Biochemist: The target is a HotDog ACOT-type domain-containing protein from a Marinimicrobia bacterium: MSKKTVKDTQVIMHELVLPNDTNLLGNVLGGRVMHLMDMCAAMSAYKHARSAVVTASVDQLDFLAPAKMGDIMILKSSVNFTGGSSMEVGVRIESENPKTGNTRHTVSAYLTFVSLNENGKPQKISDVNPETEIEHTRFSAGRERYNQRRDRIKRSKNN

The starting minibinder is: MRLRFLLFFNENGDLVVEIEDPDGEIRVKLVITEDENGDYELTPVNGPGVKSITVTYPDGSTQVFSVKELAKEFQPIFPRMRPYRRLR

Folding the sequences together gives this model.
């Protein structure tokens, strides 16, 4: 009944890289990045499902460039694709040098969240509705990744 | 030049980290377990032991992850990860 657009799920976070978030070389710790990534993506999933959600998988987590102490991390996420109870959320992280304004693509990932009912079981959610060409492309790619995850599980069971 | 991680639950319900090279080949497959002190560990499933993973970025900078420290790096998301069935 209620139609949910991709735009309705968009989340943007900004985080300053603090000294305690970095290793000895001044690069942000991977665990800090993963924490922020999951938080940002979970908010997109909440905006869509309006329910408790859990993280089922992290796919194609690509580390492309380090974020440095003093950088501003800019995290953007939105729902790409929905299954019956699941949502694939894409997350992109850029890091901005605060002195120059130059940005780098630091991380990309796809996370799968599942909506839970009050009993902790998966429940059905509304379909996400892409509107722009880019959103349709992400939806189609998300469907392909969804099928690949299902195929991976099936192969594991046959062992 | 990227290092790609996948985190998912296998058929036994174990939380698995797969690490792929740019060609899509699985270089490392590790199971995440919790020890008696509540600390998380990564252990190899089907391959030679791996002590560290180095990420080299296009600008030439590097970041090194030890296997022990990777467990701690992934720890923030473990409590939120659950095996489950999906509704269609």
């Amino acid at each position: 009944m209620s139609k949910k657009t991709v735009k309705d799920t968009q989340v943007i976070m900004h985080e300053l890289v603090l000294p305690n978030d970095t290793n000895l070389l001044g690069n942000v710790l991977g665990g800090r990045v993963m924490h922020l990534m999951d938080m940002c993506a979970a908010m997109s999933a909440y905006k869509h499902a309006r329910s408790a959600v859990v993280t089922a998988s992290v796919d194609q987590l690509d580390f492309l460039a380090p974020a440095k102490m003093g950088d501003i991390m800019i995290l953007k996420s939105s729902v790409n694709f929905t299954g019956g109870s699941s949502m694939e959320v894409g997350v992109r992280i850029e890091s901005e040098n605060p002195k120059t304004g130059n940005t780098r693509h630091t991380v990309s990932a796809y996370l799968t969240f599942v909506s839970l009912n009050e009993n902790g079981k998966p429940q059905k959610i509304s379909d996400v509705n892409p509107e722009t060409e880019i959103e349709h492309t992400r939806f189609s790619a998300g469907r392909e990744r969804y099928n690949q995850r299902r195929d991976r599980i099936k192969r594991s069971k046959n062992n | 030049m990227r290092l790609r991680f996948l985190l998912f639950f296998n058929e036994n319900g174990d939380l698995v980290v797969e690490i792929e090279d740019p060609d899509g080949e699985i270089r490392v497959k590790l199971v995440i377990t919790e020890d008696e002190n509540g600390d998380y560990e990564l252990t190899p499933v089907n391959g030679p032991g791996v002590k560290s993973i180095t990420v080299t970025y296009p600008d030439g900078s590097t970041q090194v992850f030890s296997v022990k420290e990777l467990a701690k790096e992934f720890q923030p998301i473990f409590p939120r990860m659950r095996p489950y069935r999906r509704l269609r």

Structural biologist: Every structure and effect on binding here is computed, not measured.

Biochemist: Would a variant with L to Y at position 6, V to I at 55 and P to L at 58 beat the starting design?

Structural biologist: Most likely, yes; it becomes the incumbent. On the binder's first strand, Y6 rests against target D59, Q60 and R152, which leucine only grazed. I55 reaches target F63. Loop residue L58, with the backbone NH that proline lacks, hydrogen-bonds to target L64. Any of these could help.

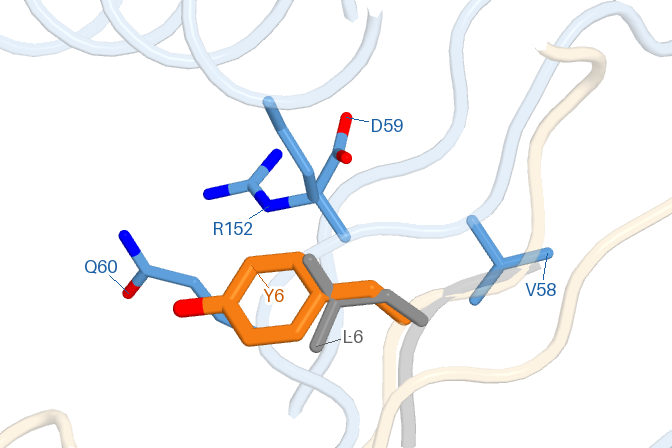
L to Y at 6 beside target D59, Q60 and R152, with the old side chain gray, the new orange and target residues blue. Each close-up shows one of several predicted models, with close polar atoms joined by dashes; the text goes by what most predictions agree on, which may be fewer bonds.

Biochemist: What's the verdict on R to H at 4, L to M at 7 and I to K at 26?

Structural biologist: Unfavourable, with weaker predicted binding. H4 trades a salt bridge to target D62 for a hydrogen bond, and binder E18 loses its bridge to target R155. M7 adds contact with target M34, while K26 finds no steady partner.

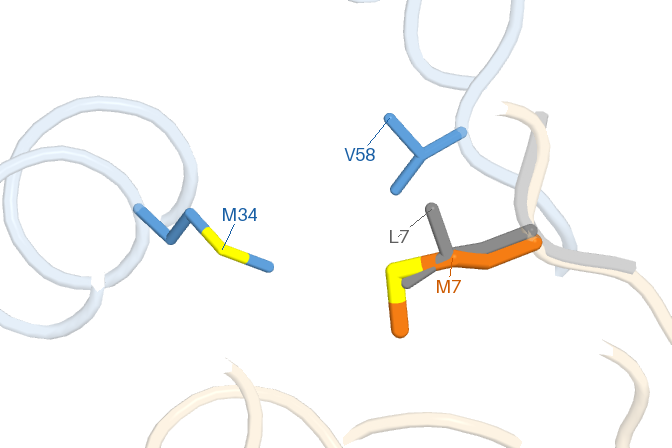
L to M at 7, with target M34 and V58.

Biochemist: After N to Q at 46, I to Q at 77 and M to K at 81, does it bind more or less avidly?

Structural biologist: Less avidly, the prediction suggests, and the pose shifts. In the binder's helix, I77 leaves target M34 and D38, and M81 leaves target T55 and S57, once they are replaced. Polar side chains may suit this face poorly.

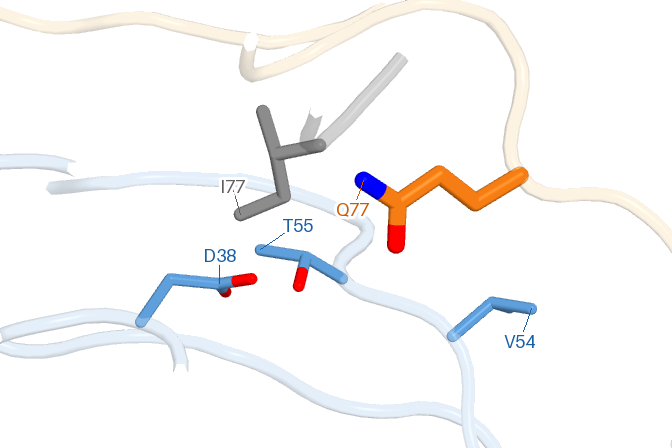
I to Q at 77 near target D38, V54 and T55, with the old binder laid onto the new pose.

Biochemist: Is L to I at 3, F to E at 8 and I to V at 55 an improvement?

Structural biologist: No, a large predicted step backward. On the first strand, F8 lies against target R152, I153 and S156. Glutamate forms a salt bridge with R152 but gives up that broad cover. V55 also loses target F63.

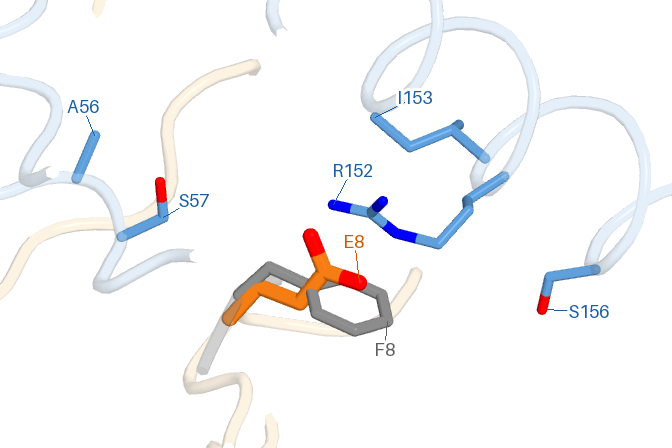
F to E at 8, with target R152, I153 and S156.

Biochemist: Do L to R at 3, E to Q at 73 and R to T at 80 damage the interface?

Structural biologist: Yes, binding likely suffers badly, and no reliable placement emerges. In the incumbent's helix, R80 forms a salt bridge with target D38, and E73 hydrogen-bonds to the backbone of target G30 and G31. Threonine cannot supply that bridge, which may matter.

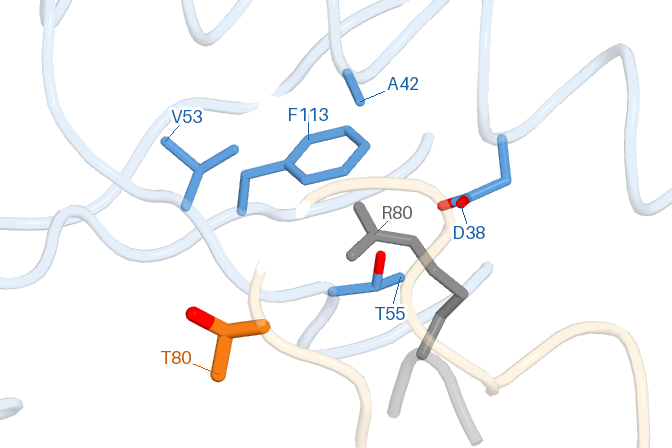
R to T at 80 near target D38 and T55, with the variant laid onto the earlier pose.

Biochemist: Does R to Q at 4, Y to W at 6, N to Y at 12 and L to N at 87 retain, exceed or fall short of the incumbent's binding?

Structural biologist: It is predicted to fall far short. The changes put at risk R4's bridge to target D62, Y6's fit and L87's contact with target P122. The placement is too uncertain to single out a cause.

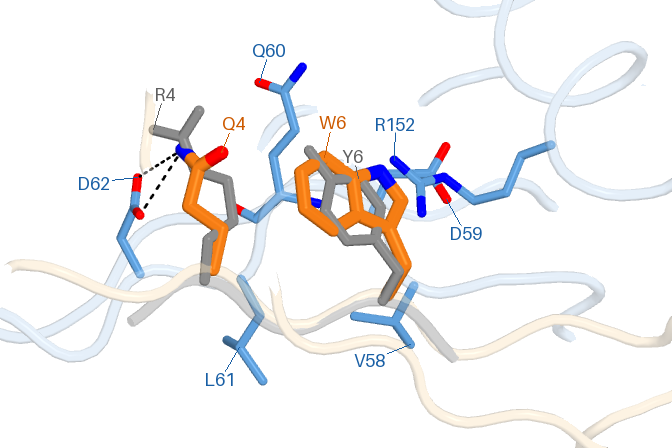
Y to W at 6 and R to Q at 4, with target D59, Q60, D62 and R152.

Biochemist: Would Y to T at 6 with R to H at 80 beat the incumbent?

Structural biologist: Probably not; it would fall far short, in a shifted pose. The smaller T6 keeps target D59 but loses Q60 and R152. H80 hydrogen-bonds to target D38 without the salt bridge, so lost reach and charge are both plausible causes.

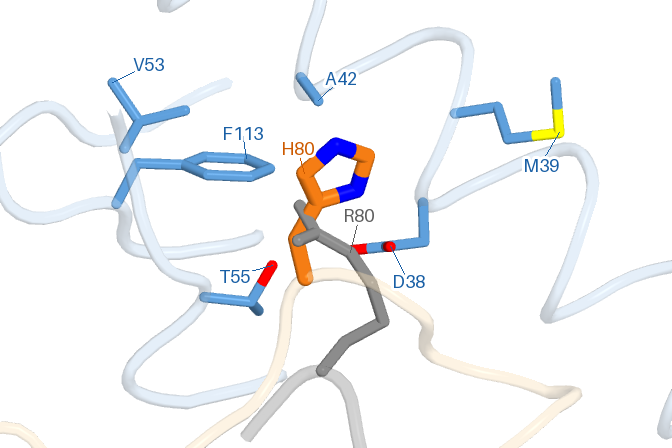
R to H at 80, with target D38, A42 and T55.

Biochemist: What's the verdict on L to I at 3 and F to M at 5?

Structural biologist: Unfavourable, with weaker modelled binding. M5 keeps phenylalanine's contacts with target L61 and F63, and I3 gains a backbone bond to F63. But the pose shifts, and binder L58 loses its bond to target L64.

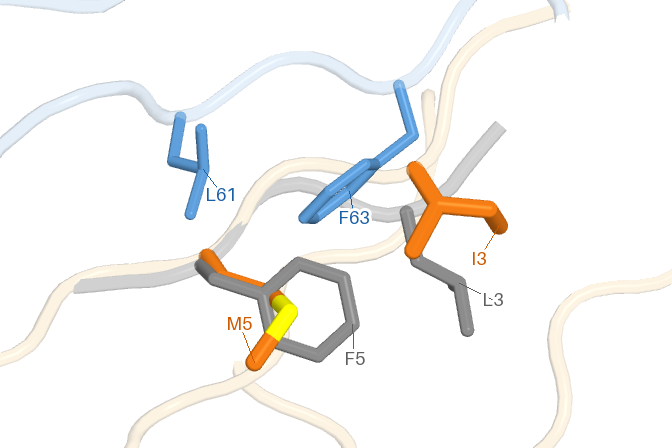
F to M at 5 and L to I at 3, with target L61 and F63.

Biochemist: After R to V at 2, L to I at 3, F to H at 8 and D to N at 59, is binding more or less avid?

Structural biologist: Far less avid, by prediction. V2 gains target D62 and L64, but N59 loses a bridge to target R104. H8 abandons target R152, I153 and S156, suggesting that a polar ring cannot replace phenylalanine.

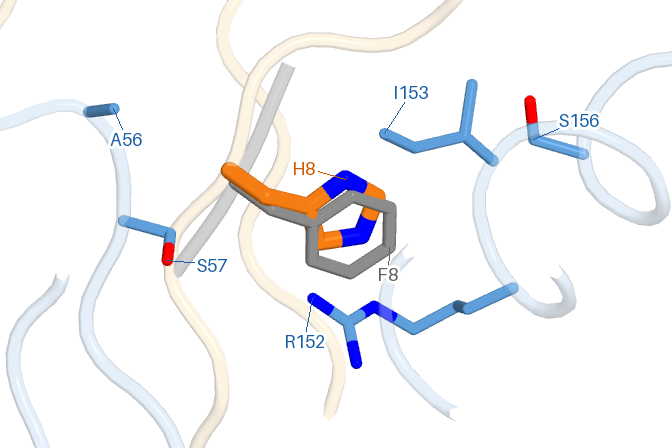
F to H at 8, with target A56, S57, R152, I153 and S156.

Biochemist: Is F to L at 8 with E to H at 18 an improvement?

Structural biologist: No, a large predicted setback, without a dependable pose. Both the ring at 8 and the second-strand acid that paired with target R155 are gone; either could matter.

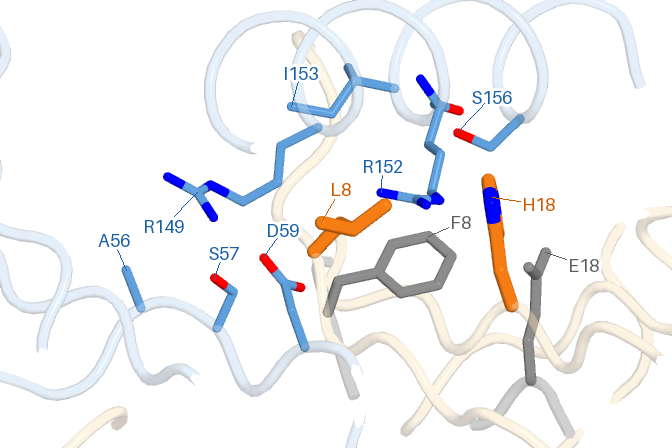
F to L at 8 and E to H at 18, near target R152, I153 and S156.

Biochemist: Do V to I at 31, E to M at 73, P to H at 76 and R to A at 85 damage the interface?

Structural biologist: No, binding likely benefits greatly, making this the incumbent. M73 gives up hydrogen bonds to target G30 and G31 but lies against G30 and F63, perhaps a better use of a nonpolar patch. H76 touches target G31, and replacing proline may steady the helix. I31 and A85 make no lasting contact, and no change is isolated.

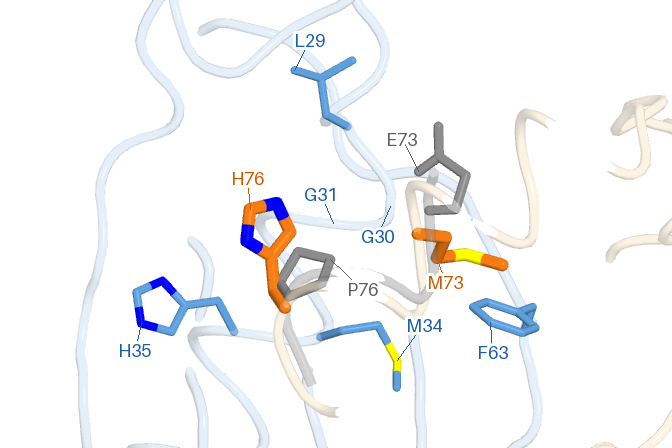
E to M at 73 and P to H at 76, with target G30, G31, H35 and F63.

Biochemist: How does binding compare after R to K at 4, N to K at 10, E to R at 11 and M to I at 81?

Structural biologist: It is expected to fall short. Loop residue E11 paired with target K157; arginine puts like charges together there, and K10 adds another nearby. K4 loses the bridge to target D62, and I81 loses target S57.

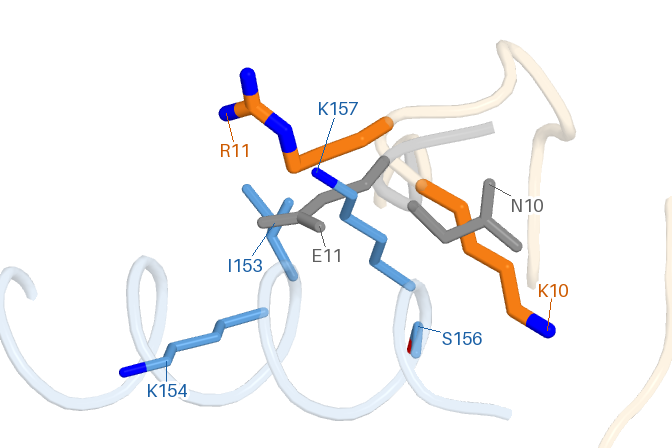
E to R at 11 and N to K at 10, with target I153, S156 and K157.

Biochemist: Would R to K at 4 with I to T at 55 beat the incumbent?

Structural biologist: Most likely, yes, and both carry forward. K4 touches target Q60 and D62 without the bridge. T55 leaves target F63, which binder F65 now meets. The contacts don't clearly explain the gain.

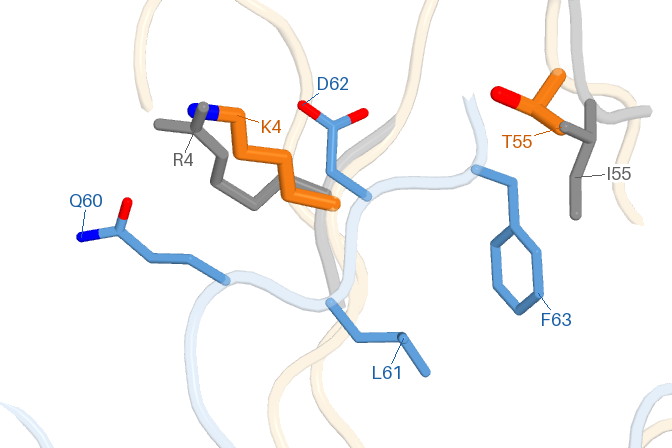
R to K at 4 and I to T at 55, with target Q60, D62 and F63.

Biochemist: What's the verdict on F to D at 8, L to F at 58, K to S at 72 and H to N at 76?

Structural biologist: Strongly unfavourable, as modelled. F58 keeps target L64, and N76 loses target G31. D8 forms bridges with target R149 and R152 but leaves I153 and S156. Again, charge pairing seems a poor substitute for the ring.

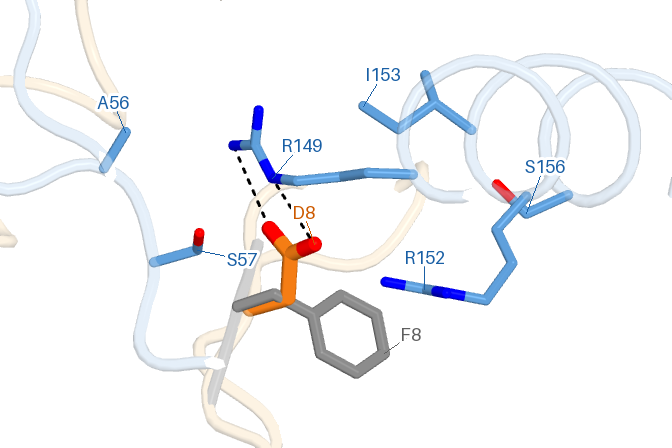
F to D at 8, with target R149, R152, I153 and S156.

Biochemist: After L to M at 7 and Q to S at 75, is binding more or less avid?

Structural biologist: Neither; predicted binding looks unchanged, so the incumbent stays. M7 keeps the backbone bond to target V58, apparently what matters there, and position 75 has no steady target contact.

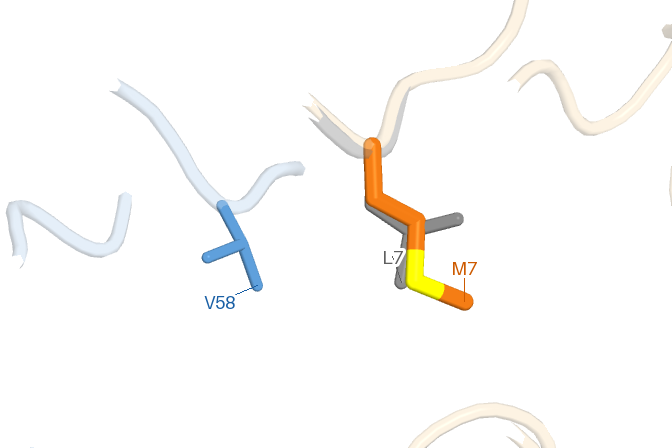
L to M at 7, with target V58.

Biochemist: Is F to W at 5, F to L at 9, I to V at 26 and Y to Q at 84 an improvement?

Structural biologist: No, a predicted step backward. W5 keeps target L61 and F63, while positions 9 and 26 remain marginal. In the helix, Q84 loses tyrosine's hold on target V54, A56 and V114, a plausible cost on a hydrophobic surface.

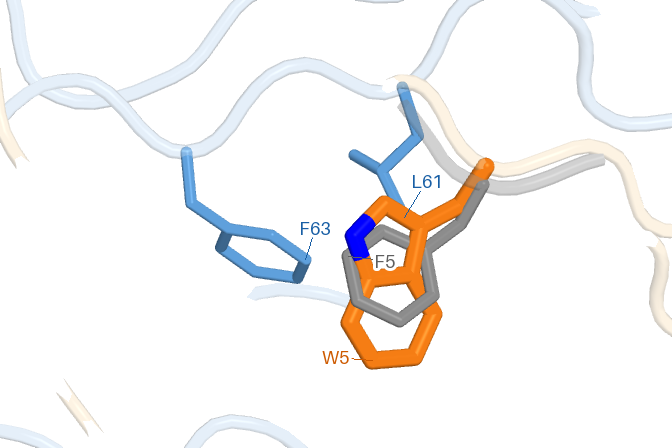
F to W at 5, with target L61 and F63.

Biochemist: Do Y to V at 57 and R to Y at 88 damage the interface?

Structural biologist: Yes, binding likely suffers. On the fifth strand, Y57 spans target F63 through P66, whereas the smaller valine reaches only L64. Y88 merely brushes target P122.

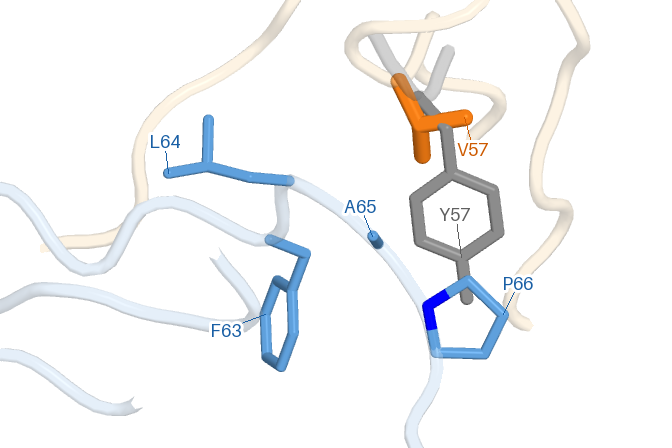
Y to V at 57, with target F63, L64, A65 and P66.

Biochemist: Does D to E at 14 with N to K at 46 retain, exceed or fall short of the incumbent's binding?

Structural biologist: It is predicted to retain it, so neither is kept. E14 stays clear of the target, and loop residue K46 meets the target's terminal N159 without evident benefit.

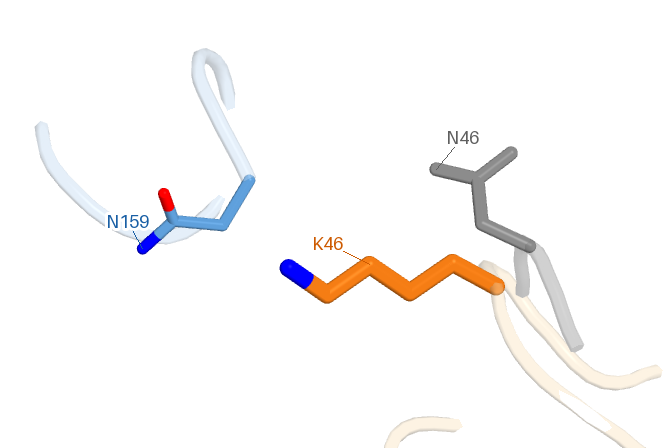
N to K at 46, with target N159.

Biochemist: Which design comes out best?

Structural biologist: The one carrying K4, Y6, I31, T55, L58, M73, H76 and A85, with far better predicted binding than the start: MRLKFYLFFNENGDLVVEIEDPDGEIRVKLIITEDENGDYELTPVNGPGVKSITTTYLDGSTQVFSVKELAKMFQHIFPRMRPYARLR

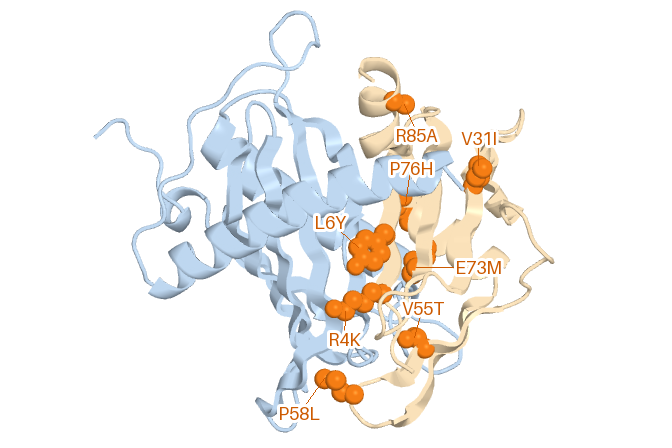
The final complex, target pale blue and binder pale orange, with side chains that differ from the start as orange spheres.

Biochemist: What does this target want from a binder?

Structural biologist: The predictions favor backbone pairing of binder residues 5 and 7 with target V58, Q60 and L61, and of binder 58 with target L64. They favor aromatic binder side chains: F5 on target L61 and F63, Y6 and F8 on target R152, Y57 along target F63 to P66, and Y84 on target V54, A56 and V114. The binder's helix seems best with nonpolar residues at 73, 77 and 81, plus R80 opposite target D38. Acidic binder residues 11, 18 and 20 complement target K157, R155 and R152.

Although changes always came in groups, the predictions argue against replacing binder F8 or R80, shrinking Y6 or Y57, making 77 or 84 polar, and putting positive charge beside target K157.